Student: The target is a methyltransferase from Actinomycetes, possibly just one domain of it: MPVGIWIPMALPALRIVTPLLRPGALVVCDNVVSGRRQYADYLAHVRDPAGPFTSVTLPGHGGLEVSRKN

The starting nanobody, numbered sequentially along its chain: QVQLVESGGGLVQAGDSLRVSCAGSGFTFSSYVMGWFRQAPGKEREFVASILNPTNTYYADSVRGRFTISRDNAESMMYLQMNSLKPEDTAVYYCAALGVRIRGDLVSLHEDYWGQGTQVTVSS

Backbone model:
């Protein structure tokens, strides 16, 4: 495994927009299965049962993560 | 064609300040969350700072209070002002952009774009 695994902007972007979200708002992110290494931090965040989202992965588009603001 | 080009890196001493810049082209700059990442030799690339607008910014704990991210949408530029630099800040600094579409209660996160990086070296 080469050092310096690329980390997408998805989690930094989510952290910025989360204060703008009402309960029930949806966030969608593609490629979370095909890019699961790159999205590991993002997925850990949205799937955290103590966190601000309830999340599910749907098929298609390399894995579509749909996260609902609690 | 989307392009992000970093500049302003260099060699400085511990305690110095340095400002790195990122020029964006080929997209509507104001529609993107912009960010800085860095990668030190032998380490994974890590998040540094991100910005949507002047009141919506986010910083890694290791740089909070020392670094300031800003953007000038009219000039399609993003900046990272780095104060009180330490040897552990030595890294290649990368500019990144992510399209965010907000339509009512739906947010879509789009594909990232990345620059080629600028070297910052802080000697003790």

Tutor: All structures and binding changes here are computed predictions, not measurements.

Student: Rate L98M: is it predicted to help, hurt, or be neutral?

Tutor: Neutral, so the parent sequence stays. In the binder's CDR3, L98 rests against target M9 and A13. Methionine, also hydrophobic but more flexible, meets M9 and A10, while binder D112 loses its packing against M9. It looks like an even trade.

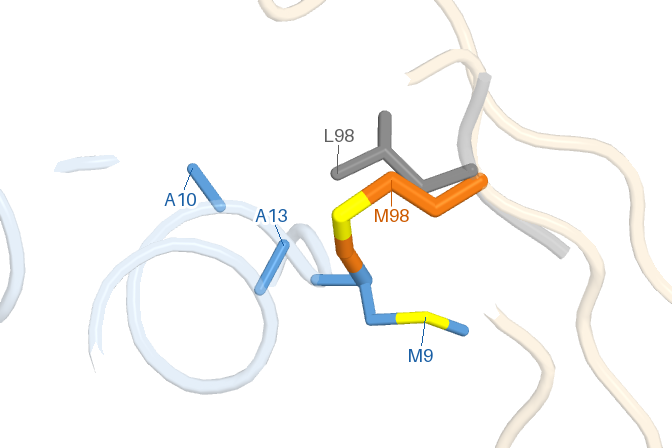
L98M near target M9, A10 and A13, with the old side chain gray, the new one orange and target residues blue. Here and below, any dashes link polar atoms that lie close in one sampled model; some don't hold up in repeat predictions, and the text doesn't count them.

Student: If the binder carried L52V, would its predicted binding get stronger?

Tutor: No, it would weaken. L52 in CDR2 leans on target I16, and the valine variant has no reliable placement. The shorter side chain may not reach this hydrophobic partner.

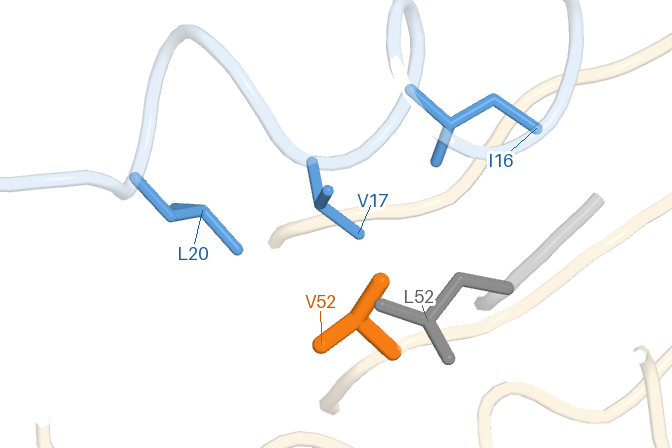
L52V near target I16, V17 and L20.

Student: Is L98P a predicted downgrade from the parent sequence?

Tutor: Yes, a downgrade. Leucine covers target M9 and A13, but with proline the binding geometry is uncertain. Proline has less reach and constrains the backbone, which may distort the base of CDR3.

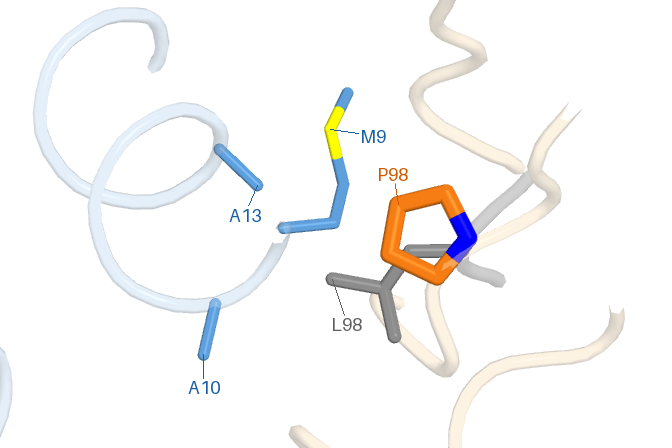
L98P near target M9, A10 and A13.

Student: Summarise the expected binding consequence of S50E.

Tutor: Essentially unaltered binding, so it isn't kept. S50 in CDR2 only grazes target M9, P12 and I16. Glutamate settles against P12 and I16, while binder V33 gains target I16 and binder V100 gains target A13. Placing a charge on a nonpolar surface may cancel the added contact.

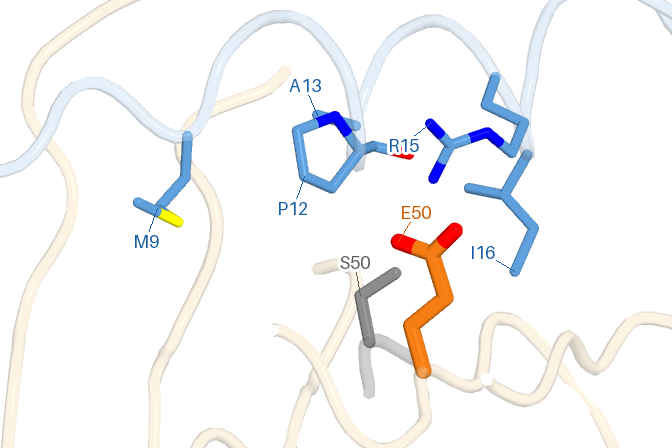
S50E near target M9, P12, A13, R15 and I16.

Student: Is T57A with I102F predicted to be better, worse, or the same?

Tutor: Worse. T57 in CDR2 has no consistent target contact, and I102 in CDR3 just brushes target V17. The variant cannot be placed with confidence, and those sparse contacts don't explain the loss.

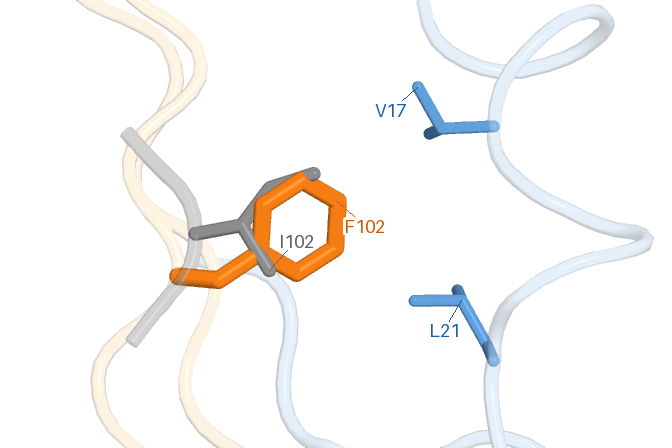
I102F near target V17 and L21.

Student: How do the predictions rate A96S, I102F and D112S together?

Tutor: They help, and this design becomes the parent sequence. All are in CDR3. S96 keeps alanine's contact with target M9, and the larger F102 lies against target V17. S112 only skims target P8 and M9, giving up aspartate's packing on W6, P8 and M9 and its hydrogen bond to the M9 backbone. Binder W114 gains target I7. Added hydrophobic contact may outweigh the lost bond, but no edit earns individual credit, and I102F also appears in the previous design.

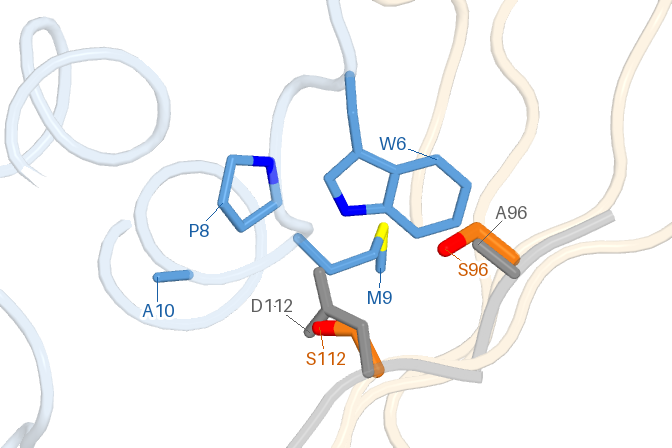
D112S and A96S near target W6, P8, M9 and A10.

Student: Would V33E with I51H strengthen predicted binding?

Tutor: No, it would weaken greatly. V33 in CDR1 sits against target M9 and A13, and I51 in CDR2 grazes target I16. No dependable complex emerges. Burying glutamate on that nonpolar patch is a plausible cause, though histidine could contribute.

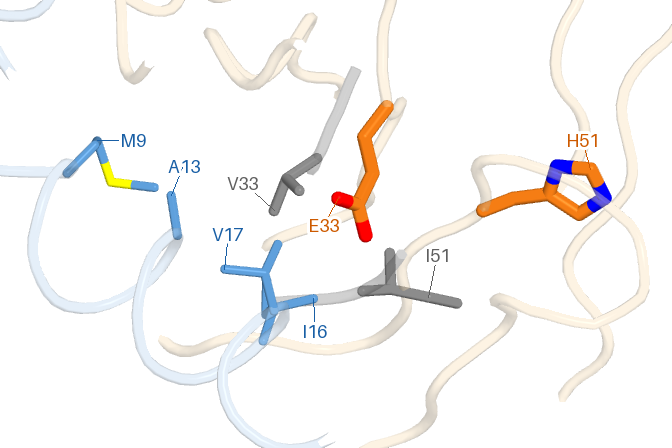
V33E and I51H near target M9, A13, I16 and V17.

Student: Should A97M with L106W count as a predicted downgrade?

Tutor: Yes, a large one. In CDR3, A97 makes no lasting target contact, while L106 lies on target strand residues L26 and V28. The variant's placement is unresolved. Either enlargement could cause crowding, within the binder or against the strand.

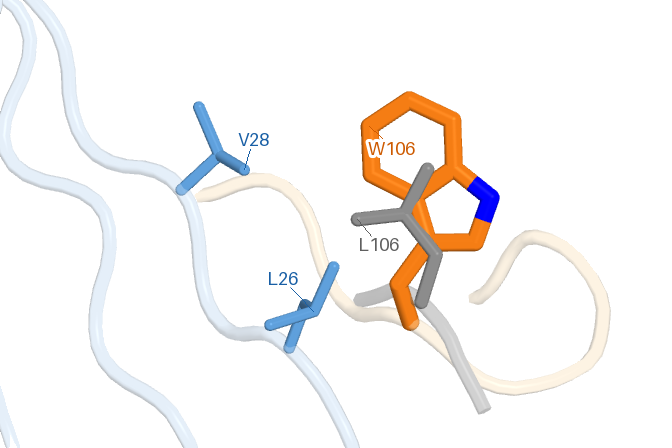
L106W near target L26 and V28.

Student: What is the expected consequence of N56Q, L98F and S108A?

Tutor: Reduced binding. In CDR2, Q56 presses on target L20, which asparagine only brushes. In CDR3, F98 extends leucine's M9 contact to target A10 and A13, while position 108 still barely reaches target V28. Binder R45 gains target I7, but binder V107 loses target V27. The contacts don't clearly explain the decline, and more contact need not mean a better fit.

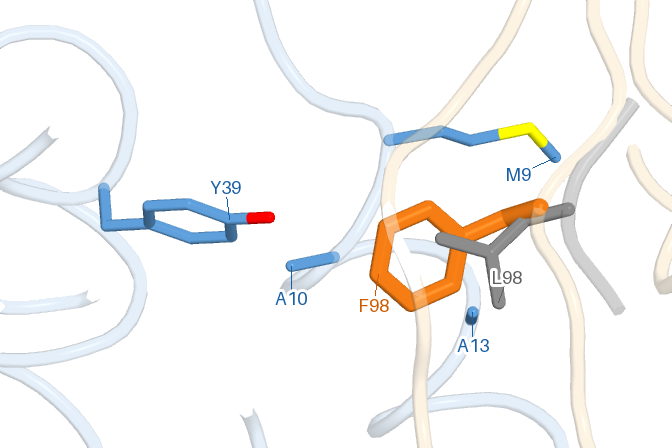
L98F near target M9, A10, A13 and Y39.

Student: Is G35N predicted to be better, worse, or the same?

Tutor: Far worse. G35 in CDR1 lightly touches target M9, and asparagine leaves no trustworthy arrangement. Glycine's lack of a side chain probably leaves room that M9 needs.

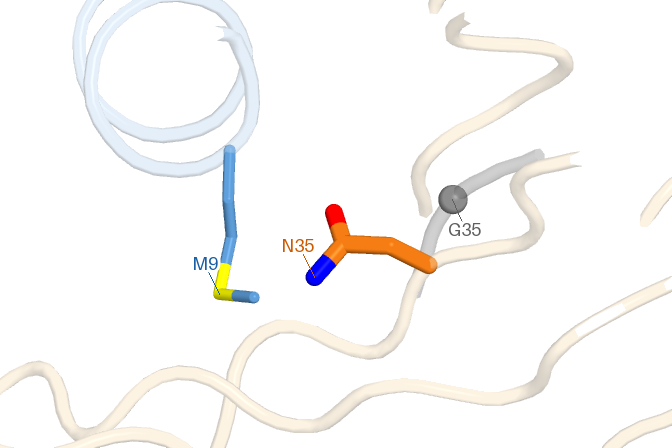
G35N near target M9.

Student: Rate L98M on the current parent sequence: what is the prediction?

Tutor: It helps, and is carried forward. Leucine here contacts only target M9, whereas methionine spans M9, A10 and A13, although binder V107 loses target V27. The edit is neutral in the starting design, so its value seems to depend on its surroundings. Phenylalanine reaches the same residues, so flexibility may matter, but its accompanying edits blur that comparison.

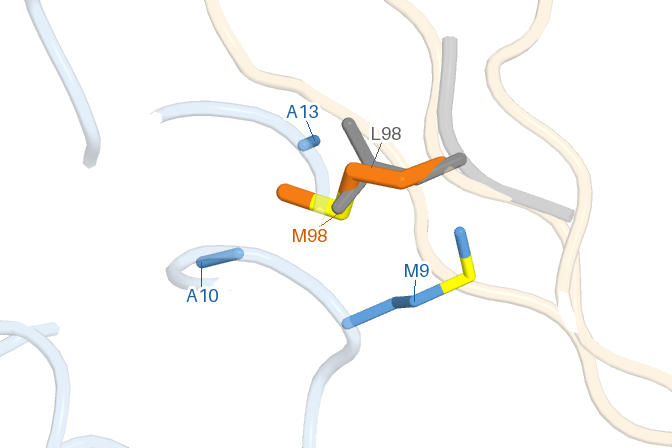
L98M near target M9, A10 and A13.

Student: If the binder carried D105Y and L106Y, would predicted binding get stronger?

Tutor: No, it would weaken. In CDR3, Y105 keeps the backbone hydrogen bond to target L26 but loses aspartate's contact with target A25. Y106 meets target L26 and V28, as leucine does. The rings add no new partners, and removing a negative charge near target R22 may also cost something.

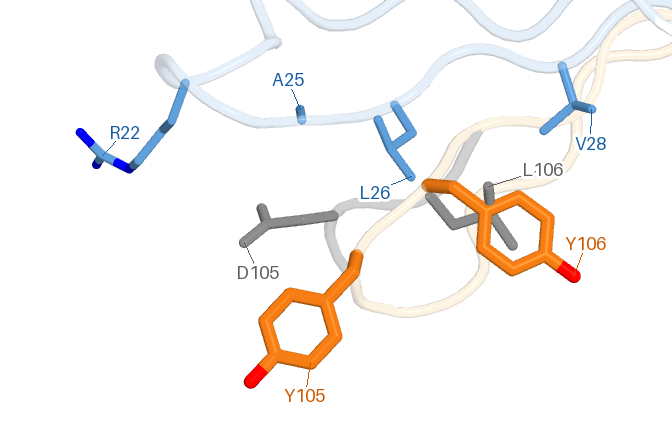
D105Y and L106Y near target R22, A25, L26 and V28.

Student: Is V107P a predicted downgrade from the parent sequence?

Tutor: Yes, a severe one. V107 in CDR3 forms backbone hydrogen bonds with target L26 and V28, pairing like a neighbouring strand. The proline variant has no credible pose. Proline lacks the amide hydrogen, so it probably breaks that pairing.

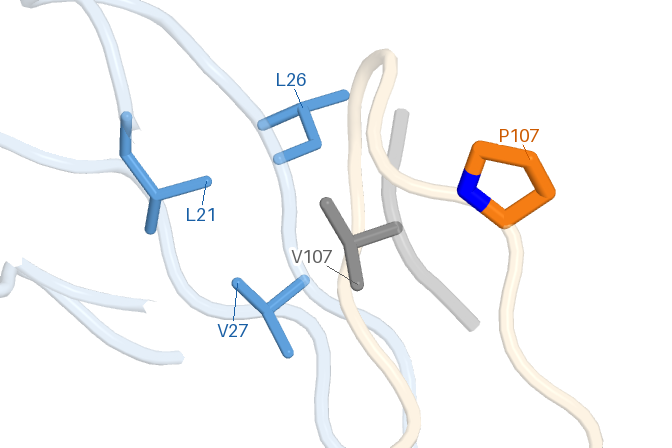
V107P laid onto the parent sequence's pose, near target L21, L26 and V27.

Student: Summarise the expected effect of D105M with V107M.

Tutor: Greatly reduced binding. Both positions keep their backbone hydrogen bonds. M105 adds target R22 and G24 to the A25 contact, M107 adds target V17 and V27, and binder L109 gains target A10. These gains don't explain the drop. The lost charge or a strained fit beside the strand might.

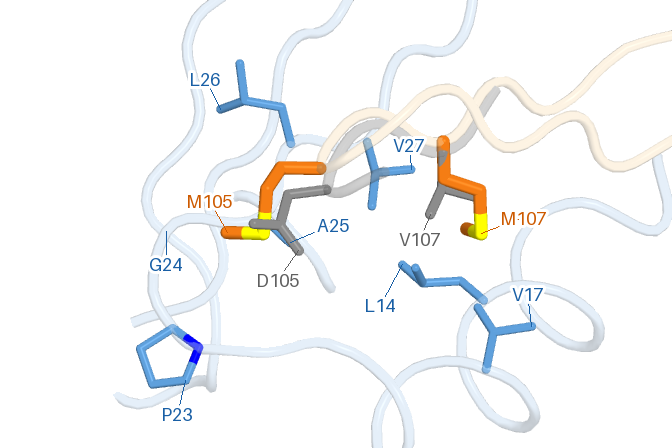
V107M and D105M near target L14, V17, P23, G24, A25, L26 and V27.

Student: Is N56S with V100I predicted to be better, worse, or the same?

Tutor: Better, making this the parent sequence. Position 56 in CDR2 grazes target I16 before and after. In CDR3, V100 brushes target A13 and V17, and isoleucine only V17. Binder Y58 gains target I16, while binder M98 loses target A13. The benefit may be indirect, and can't be assigned to either edit.

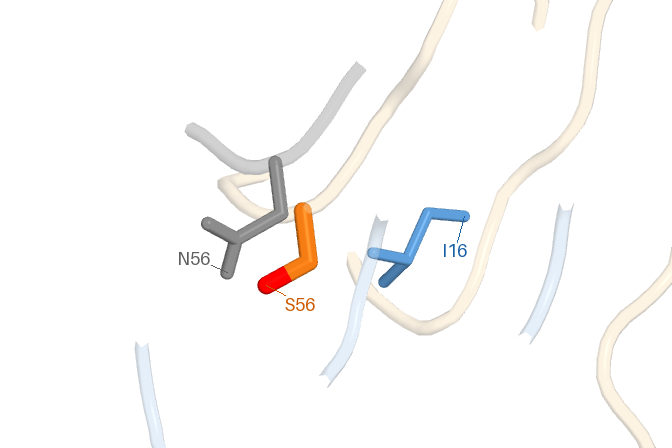
N56S near target I16.

Student: Rate Y58F, V107S and S112G: are they predicted to help?

Tutor: They hurt badly. Y58 in CDR2 lies against target R15 and I16, V107 pairs with the target strand and contacts V27, and S112 meets target P8. The variant has no convincing placement. Serine at 107 offers less hydrophobic surface, but the lost tyrosine hydroxyl or glycine's flexibility could also matter.

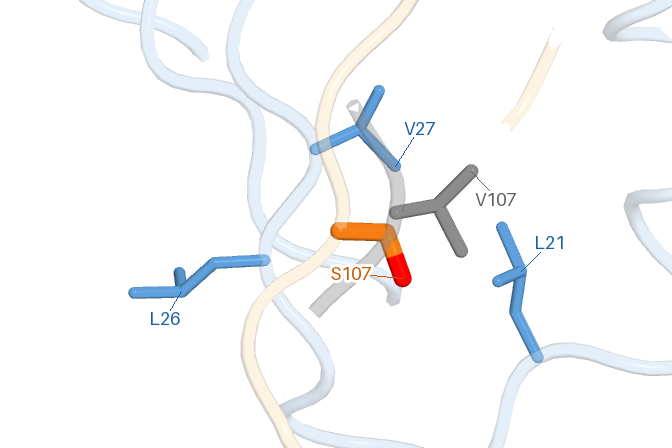
V107S near target L21, L26 and V27.

Student: Would G35R, L109V and S112E make predicted binding stronger?

Tutor: No, much weaker. L109 in CDR3 nestles against target V27, C29 and Y42 and bonds to the V28 backbone, while G35 borders target M9 and S112 meets target P8. The new contacts can't be read reliably. Arginine probably crowds position 35, as asparagine seems to, though shortening L109 or charging position 112 may add to the loss.

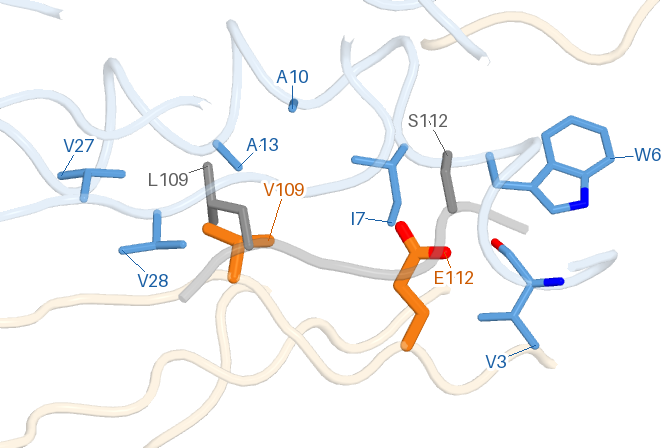
L109V and S112E near target V3, W6, I7, A10, A13, V27 and V28.

Student: Are V33Y, T57V and V107I together a predicted downgrade?

Tutor: Yes, a large one. V33 contacts target M9 and A13, T57 skims target I16, and V107 holds the target strand. How the variant would sit is unclear. Both valines may occupy spaces too tight for larger residues, but neither edit is isolated.

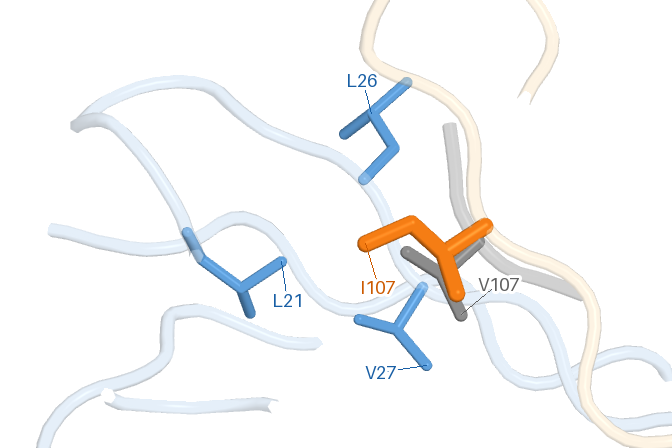
V107I near target L21, L26 and V27.

Student: What is the expected consequence of V33F, V107F and S108W?

Tutor: Sharply reduced binding, without a well-defined complex. Bulky rings replace V33 by target M9 and A13, V107 by target V27, and S108, which only grazes target V28. Crowding is plausible at any of these sites.

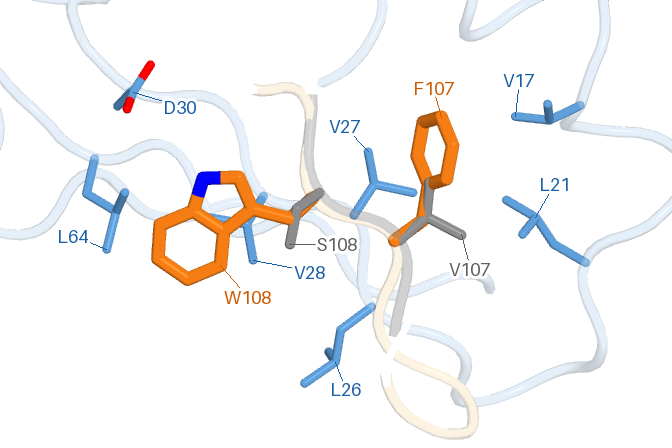
V107F and S108W near target V17, L21, L26, V27, V28, D30 and L64.

Student: Which design is best overall?

Tutor: The one carrying N56S, A96S, L98M, V100I, I102F and D112S. It is predicted to bind far better than the start, with moderate confidence in its interface.

Its sequence is: QVQLVESGGGLVQAGDSLRVSCAGSGFTFSSYVMGWFRQAPGKEREFVASILNPTSTYYADSVRGRFTISRDNAESMMYLQMNSLKPEDTAVYYCSAMGIRFRGDLVSLHESYWGQGTQVTVSS

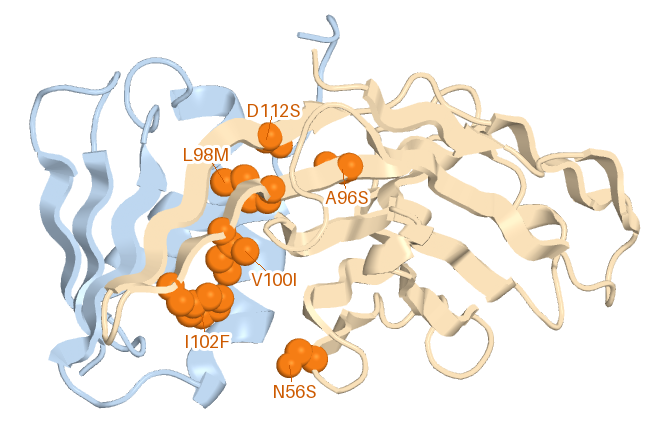
The whole final complex, with the target pale blue, the binder pale orange and side chains that differ from the start as orange spheres.

Student: So what does this target want from a binder?

Tutor: The predictions favor hydrophobic cover for its helical surface. Binder V33, M98 and framework F37 surround target M9, with small residues at 35 and 96 nearby. Binder L52 and Y58 cover target I16, and F102 meets target V17. Framework F47 rests on target P12, and W114 on target W6 and I7.

They also favor CDR3 pairing with the target strand through the backbones of D105, V107 and L109. Aspartate at 105 forms a modelled salt bridge with target R22, while leucines at 106 and 109 and valine at 107 supply nonpolar packing.

The clearest things to avoid are proline at 98 or 107, shortening L52, and adding bulk at 35. Every design replacing V33 or V107 is predicted to bind far worse, though most include other edits. Added contact alone is a poor guide, and an edit that is neutral in one parent sequence can help in another.